The target was an ACT domain-containing protein from Oscillospiraceae: MKFRLTIDIDELNYAQAIRAILPFVKKEDIPLPEMVLSAAESPGVLENFLKFIPREKQDELILKTFDKNKVRIIAKAHRTAAKYGVDMKISDVSLEERTDDVIVY

The starting binder was a nanobody, numbered sequentially along its chain: QVQLVESGGGLVQAGGSLRLSCGASGTPDPLMIMGWYRQASGKQRELVASITINGGTYYADSVKGRFTISRDNAKNTVYLQMNSLKPEDTAVYYCKAYQPLNFDFYQYWGQGTQVTVSS

Structure prediction before any mutation:
Amino acid sequence: MKFRLTIDIDELNYAQAIRAILPFVKKEDIPLPEMVLSAAESPGVLENFLKFIPREKQDELILKTFDKNKVRIIAKAHRTAAKYGVDMKISDVSLEERTDDVIVY
Amino acid sequence: QVQLVESGGGLVQAGGSLRLSCGASGTPDPLMIMGWYRQASGKQRELVASITINGGTYYADSVKGRFTISRDNAKNTVYLQMNSLKPEDTAVYYCKAYQPLNFDFYQYWGQGTQVTVSS
Repeated sequence: MKFRLTIDIDELNYAQAIRAILPFVKKEDIPLPEMVLSAAESPGVLENFLKFIPREKQDELILKTFDKNKVRIIAKAHRTAAKYGVDMKISDVSLEERTDDVIVY
Repeated sequence: QVQLVESGGGLVQAGGSLRLSCGASGTPDPLMIMGWYRQASGKQRELVASITINGGTYYADSVKGRFTISRDNAKNTVYLQMNSLKPEDTAVYYCKAYQPLNFDFYQYWGQGTQVTVSS
């Protein structure tokens, strides 16, 4: 049997998410300046830089960063599952805007 | 139009010190992050150090403990104090800055200043 797991995220801190993936990804796969990413572990760097970007652009940046790093995210999920003794094969992951809170008449 | 002007390069003996300065002109707005790149002959340009408007710093491993970056926000100027210089620090040093403007990032480069460290 094949399964699909869906996770609804109501709030995501974008600076924390970017900082958390930096050890596992290439900086070129994050659409932020190298000088910002190299200083990302300094307190407030990512947070302050993101504040100057319109929220719509921040949303696009997160979605693009996730999409460009799918292979590494799947590999991390496999390693994490194996650490707990679970053997699984993940074929895809996706992050998308959830629109169930928007009603269009 | 924003201009970045470097100064303070030159020839120095190994173990010596130099202080680079980079002044920004042509903008009333603060530069969000300023930093220094270097390019040795025949090599790729590399990030050496950077500093944010709030004082957060980054250093390349090759310069940690020897180089110190600082900035004067009132003057829109960044400094690189380079101590215990080695021949491998020989390069053209470029100032770089980013300025967010509404919905985009504007990046600026200086023209470079030569640093030569002799044995």

All complexes were modeled, and the binding outcomes are predictions drawn from them, not measurements.

The first step was G56P/F103L. In the binder, CDR2 Gly56 had grazed target Ser42, and CDR3 Phe103 had rested on target Pro54. The pair ranked higher and became the template, the design on which further mutations were made. The binder shifted, setting Pro56 against target Gly44, Val45 and Asn48, and Leu103 against target Lys57 and Glu60. Binder Thr52 gained a hydrogen bond to target Asn48. Proline may have stiffened CDR2 while adding packing surface, but neither mutation was tested alone.

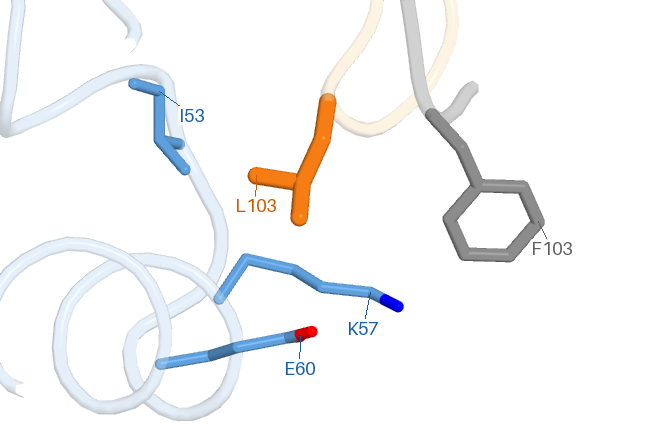
F103L, with the old binder laid onto the new pose, the old side chain gray, the new one orange, and target Ile53, Lys57 and Glu60 blue. The close-ups each come from a single predicted structure, whose polar contacts are dashed; the text counts only contacts that most of the models share.

I53Y/K96W enlarged binder Ile53, which lay against target Phe52, and binder Lys96, which met target Met35. Computed binding went down sharply. The variant could not be placed reliably, perhaps because tryptophan crowded the space around Met35, though the tyrosine may also have contributed.

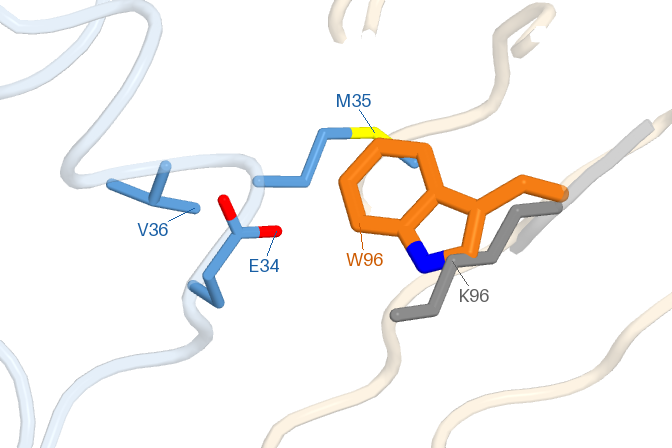
K96W laid onto the earlier pose, beside target Glu34, Met35 and Val36.

I53N/Y58N put asparagine at two CDR2 sites: Ile53, on target Phe52, and Tyr58, on target Ala39 and Ser42. This variant ranked lower and had no dependable pose. Losing the broad face of the tyrosine ring was one possible cause.

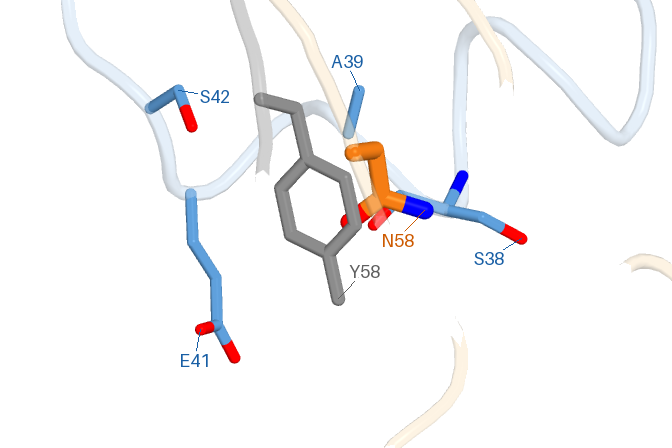
Y58N with target Ser38, Ala39, Glu41 and Ser42.

In CDR1, G35W replaced a glycine that only brushed target Met35. It was expected to reduce affinity greatly, and no convincing complex emerged. Having no side chain, the glycine probably left room that the target's methionine needed.

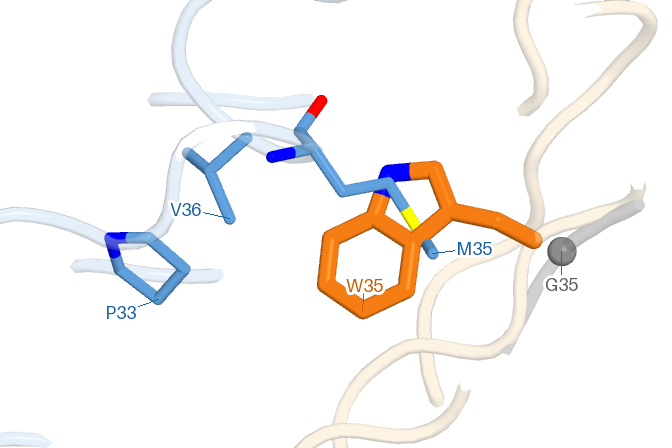
G35W laid onto the earlier pose, near target Pro33, Met35 and Val36.

Q99S/N102G shortened two CDR3 residues that had no lasting contact with the target. Computed binding went up, and both mutations joined the template. Ser99 still had no steady partner and Gly102 only skimmed target Lys57, so the contacts did not explain the gain.

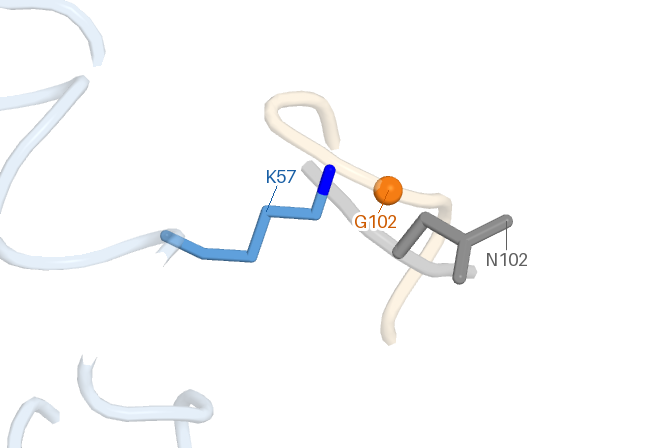
N102G beside target Lys57.

G35A/T57G added a methyl group at binder Gly35, next to target Met35, and removed the side chain of binder Thr57, whose backbone hydrogen-bonded to target Ser42. The design ranked far lower, with no trustworthy pose. Even alanine may have been too large here, or the new glycine may have loosened CDR2.

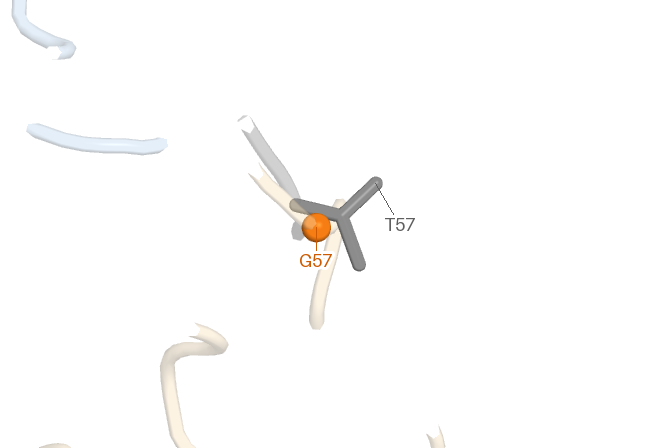
T57G, with no target residue close enough to draw.

M32A/I33M altered neighbors in CDR1. Met32 had touched target Phe49, Phe52 and Ile53, while binder Ile33 had touched target Met35, Val36 and Phe49. The ranking hardly moved, and the template was kept. Ala32 still reached both phenylalanines and Met33 retained the isoleucine's partners, suggesting that a long side chain at position 32 was dispensable.

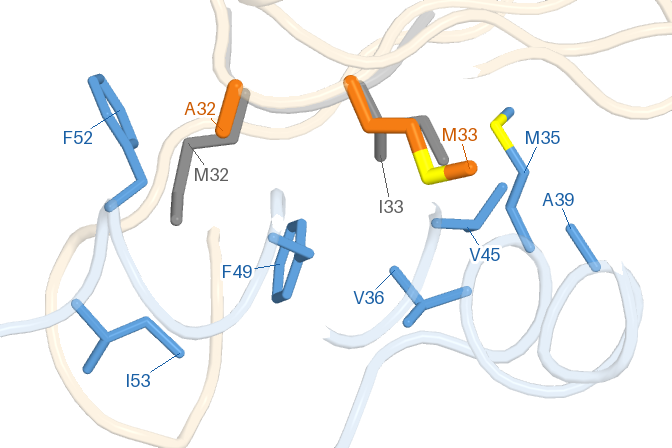
M32A/I33M among target Met35, Val36, Phe49, Phe52 and Ile53.

Y98G/F105R replaced two CDR3 aromatics: Tyr98, on target Pro33 and Met35, and Phe105, on target Leu32, Pro33, Phe49 and Ile53. Computed binding fell steeply, and the binder's placement became uncertain. Removing both rings and bringing a charge to this nonpolar patch probably disrupted its packing.

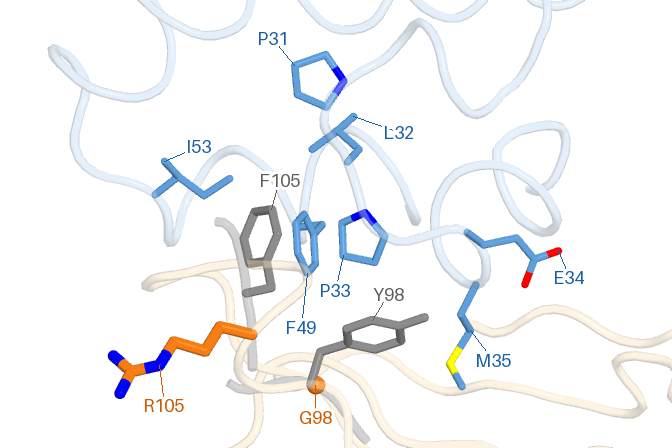
Y98G/F105R laid onto the earlier pose, with target Leu32, Pro33, Met35, Phe49 and Ile53.

The next step, T52H/P56H, changed two CDR2 residues that both sat on target Val45 and Asn48, with the threonine also hydrogen-bonding to Asn48. The pair was expected to reduce affinity substantially. No reliable pose was found, possibly because two imidazole rings could not fit so close to the target helix.

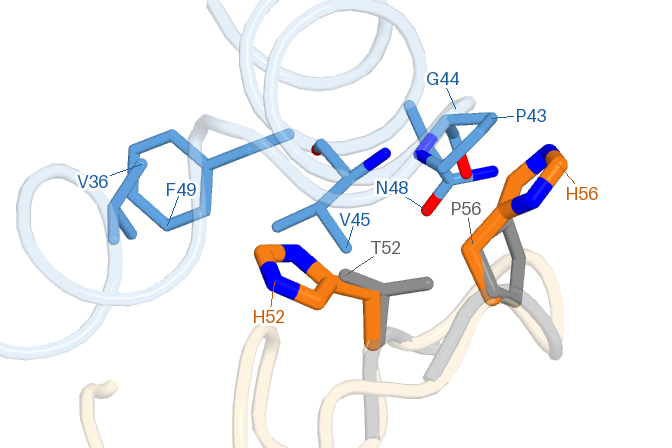
T52H/P56H laid onto the earlier pose, facing target Gly44, Val45 and Asn48.

G35Q/Y58E placed polar side chains at binder Gly35, beside target Met35, and binder Tyr58, against target Ala39 and Ser42. It ranked far below the template and gave no clear binding mode. Crowding of Met35 was again plausible, as was the loss of tyrosine packing.

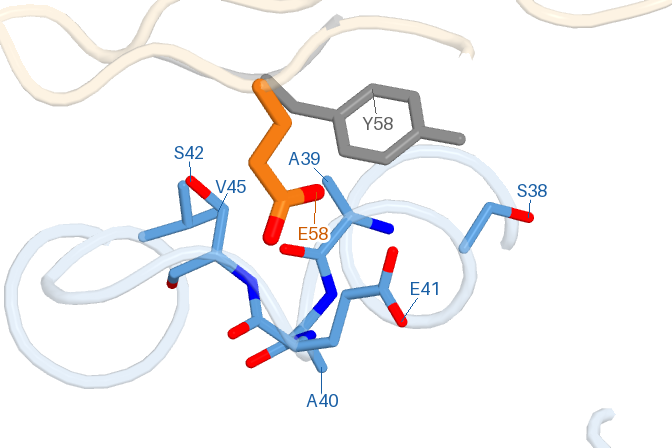
Y58E laid onto the earlier pose, near target Ser38, Ala39, Glu41 and Ser42.

P100V exchanged a CDR3 proline that made no consistent target contact in the template. The mutation was expected to enhance affinity and was carried forward. Val100 packed against target Phe49, and binder Leu103 picked up target Ile53. A compact nonpolar branch seemed to suit this patch, and removing the proline may also have let the loop settle closer.

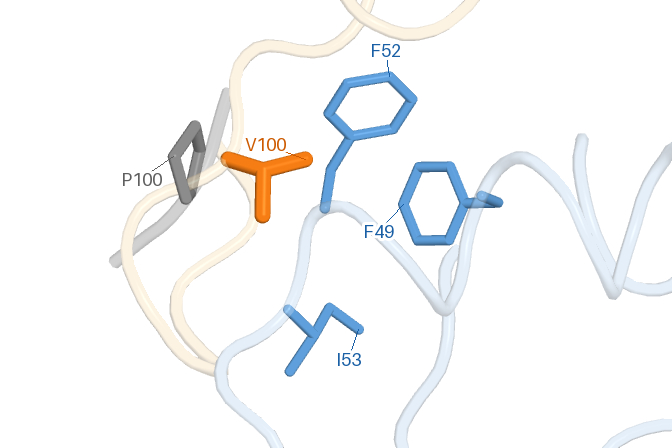
P100V with target Phe49, Phe52 and Ile53.

Y98H put a smaller ring where binder Tyr98 lay over target Pro33 and Met35. Computed binding stayed about level, and the mutation was not adopted. Histidine kept both contacts, so a flat ring may have mattered more than the tyrosine hydroxyl.

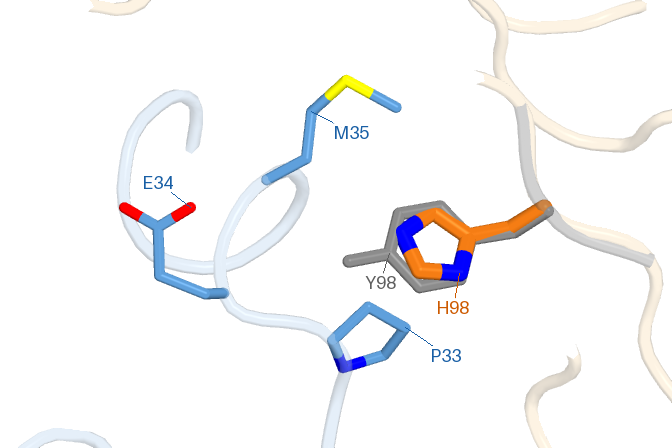
Y98H beside target Pro33, Glu34 and Met35.

N54S trimmed CDR2 Asn54, which leaned on target Phe52. The variant ranked alongside the template, which stayed in place. Ser54 made only glancing contact with target Asn48 and Phe52, implying that the asparagine's packing contributed little.

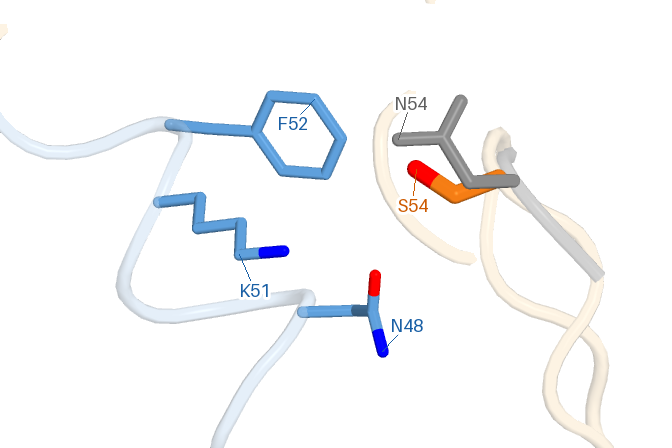
N54S near target Asn48, Lys51 and Phe52.

N54G removed the same binder side chain from target Phe52 altogether. Predicted affinity was essentially unchanged, and asparagine was retained. Gly54 formed a backbone hydrogen bond to target Asn48, which may have offset any small loss of packing.

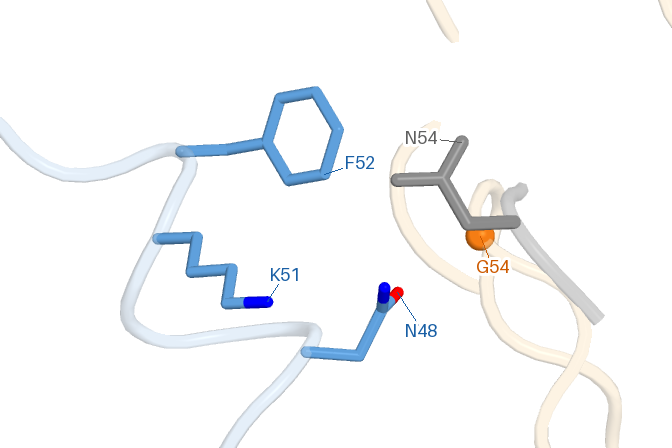
N54G near target Asn48, Lys51 and Phe52.

Y58V/L103P changed binder Tyr58, on target Ala39 and Ser42, together with binder Leu103, on target Ile53, Lys57 and Glu60. Computed binding dropped a long way, leaving no credible pose. Valine may have lacked the ring's reach, and proline may have distorted CDR3.

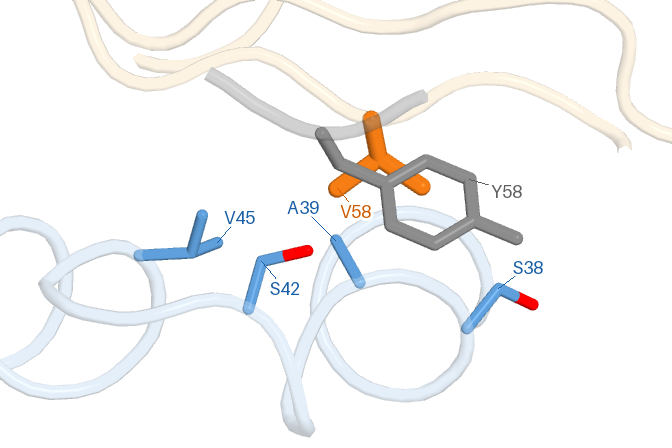
Y58V with target Ser38, Ala39, Ser42 and Val45.

N54Y/L103W introduced aromatics at binder Asn54, next to target Phe52, and binder Leu103, next to target Ile53, Lys57 and Glu60. The pair ranked lower. Tyr54 stayed on Phe52, whereas Trp103 lay against target Glu56 and Lys57, with a backbone hydrogen bond to the latter. That bond perhaps did not repay the lost nonpolar contact with target Ile53.

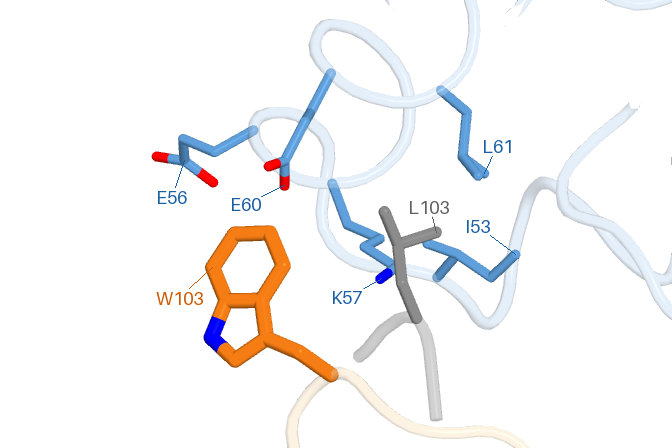
L103W among target Ile53, Glu56, Lys57 and Glu60.

P56F/F105V enlarged binder Pro56, on target Gly44, Val45 and Asn48, and shrank binder Phe105, on target Leu32, Pro33, Phe49 and Ile53. This step was expected to reduce affinity. Phe56 kept the proline's partners, but Val105 barely reached Pro33 and Phe49, and binder Leu103 traded target Ile53 and Glu60 for Pro54. Poorer filling of the nonpolar patch was the likelier cause.

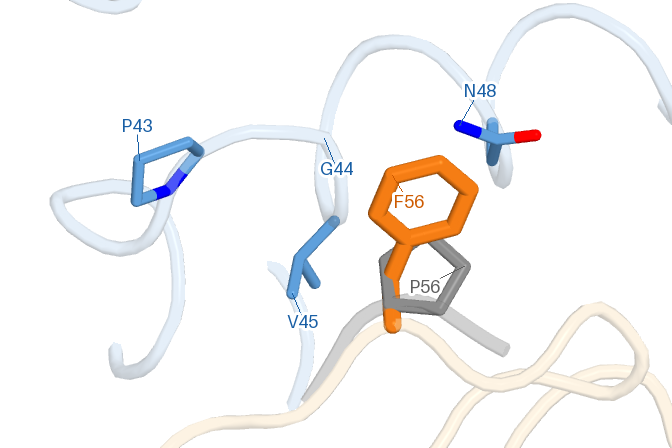
P56F against target Pro43, Gly44, Val45 and Asn48.

M32A/I53N combined two mutations previously tried with other partners. Binder Met32 had contacted target Phe49 and Phe52, and binder Ile53 had also contacted Phe52. Computed binding went up, making this the template. Both new residues preserved those contacts, and binder Val100 now reached Phe52 too. Less bulk around that ring may have allowed a closer fit. The result also pointed to Y58N as the liability in I53N/Y58N, although the template had since changed.

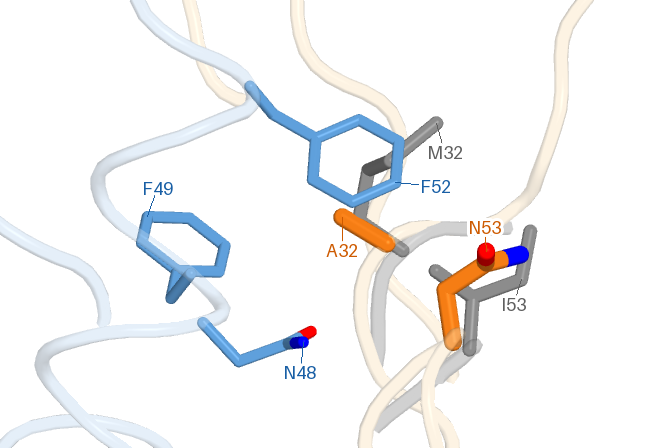
M32A/I53N around target Asn48, Phe49 and Phe52.

V100W put an indole in place of binder Val100, which sat against target Phe49 and Phe52. It ranked much lower. Trp100 left both phenylalanines for target Ile53, Pro54 and Lys57, and binder Leu103 lost its contact with target Ile53. The ring was apparently too large for the valine's niche.

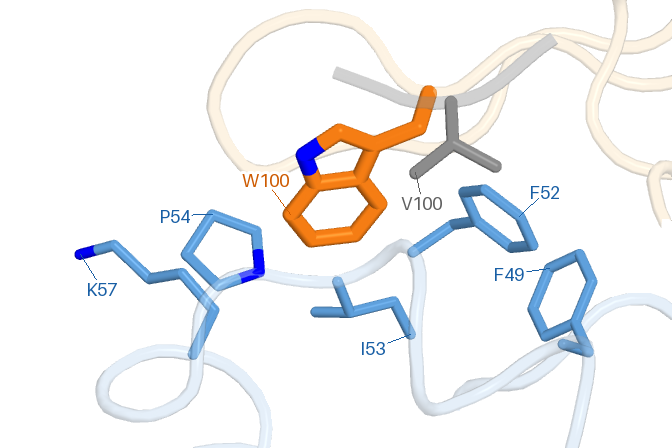
V100W with target Phe49, Phe52, Ile53, Pro54 and Lys57.

The best design carried M32A/I53N/G56P/Q99S/P100V/N102G/F103L and ranked far higher than the start, with an interface modeled at moderate confidence: QVQLVESGGGLVQAGGSLRLSCGASGTPDPLAIMGWYRQASGKQRELVASITNNGPTYYADSVKGRFTISRDNAKNTVYLQMNSLKPEDTAVYYCKAYSVLGLDFYQYWGQGTQVTVSS

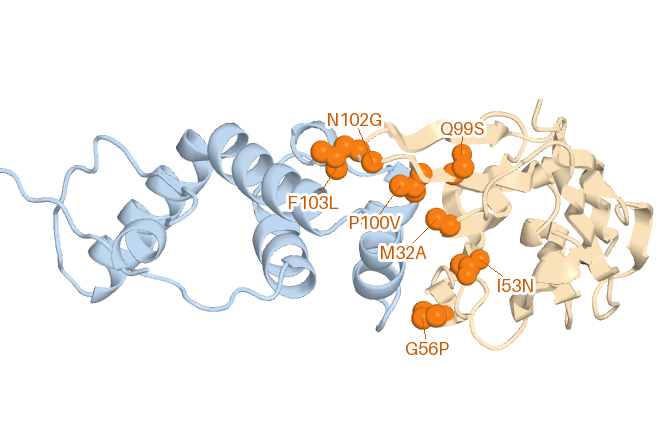
The final complex, with the target pale blue, the binder pale orange and the side chains that differ from the start as orange spheres.

Overall, the predictions favored close nonpolar packing on two parts of the target. Target Met35 was surrounded by binder Ile33, Tyr37, Leu47, Ser50, Lys96 and a ring at position 98, either tyrosine or histidine, with Gly35 apparently leaving it room. Target Phe49, Phe52 and Ile53 were best matched by binder Phe105 and modest aliphatic side chains: Ala32, Val100 and Leu103. In CDR2, the favored arrangement had Thr52 and Pro56 on target Val45 and Asn48, Asn53 on target Phe52, and Tyr58 and the Thr57 backbone on target Ser42, while position 54 accepted several small residues.

The predictions argued most directly against tryptophan at binder positions 35 and 100. Every variant that replaced binder Gly35, Tyr58 or Phe105 also ranked lower, as did those with tryptophan at 96 or 103, proline at 103, or histidines at 52 and 56, although most of that evidence came from paired mutations.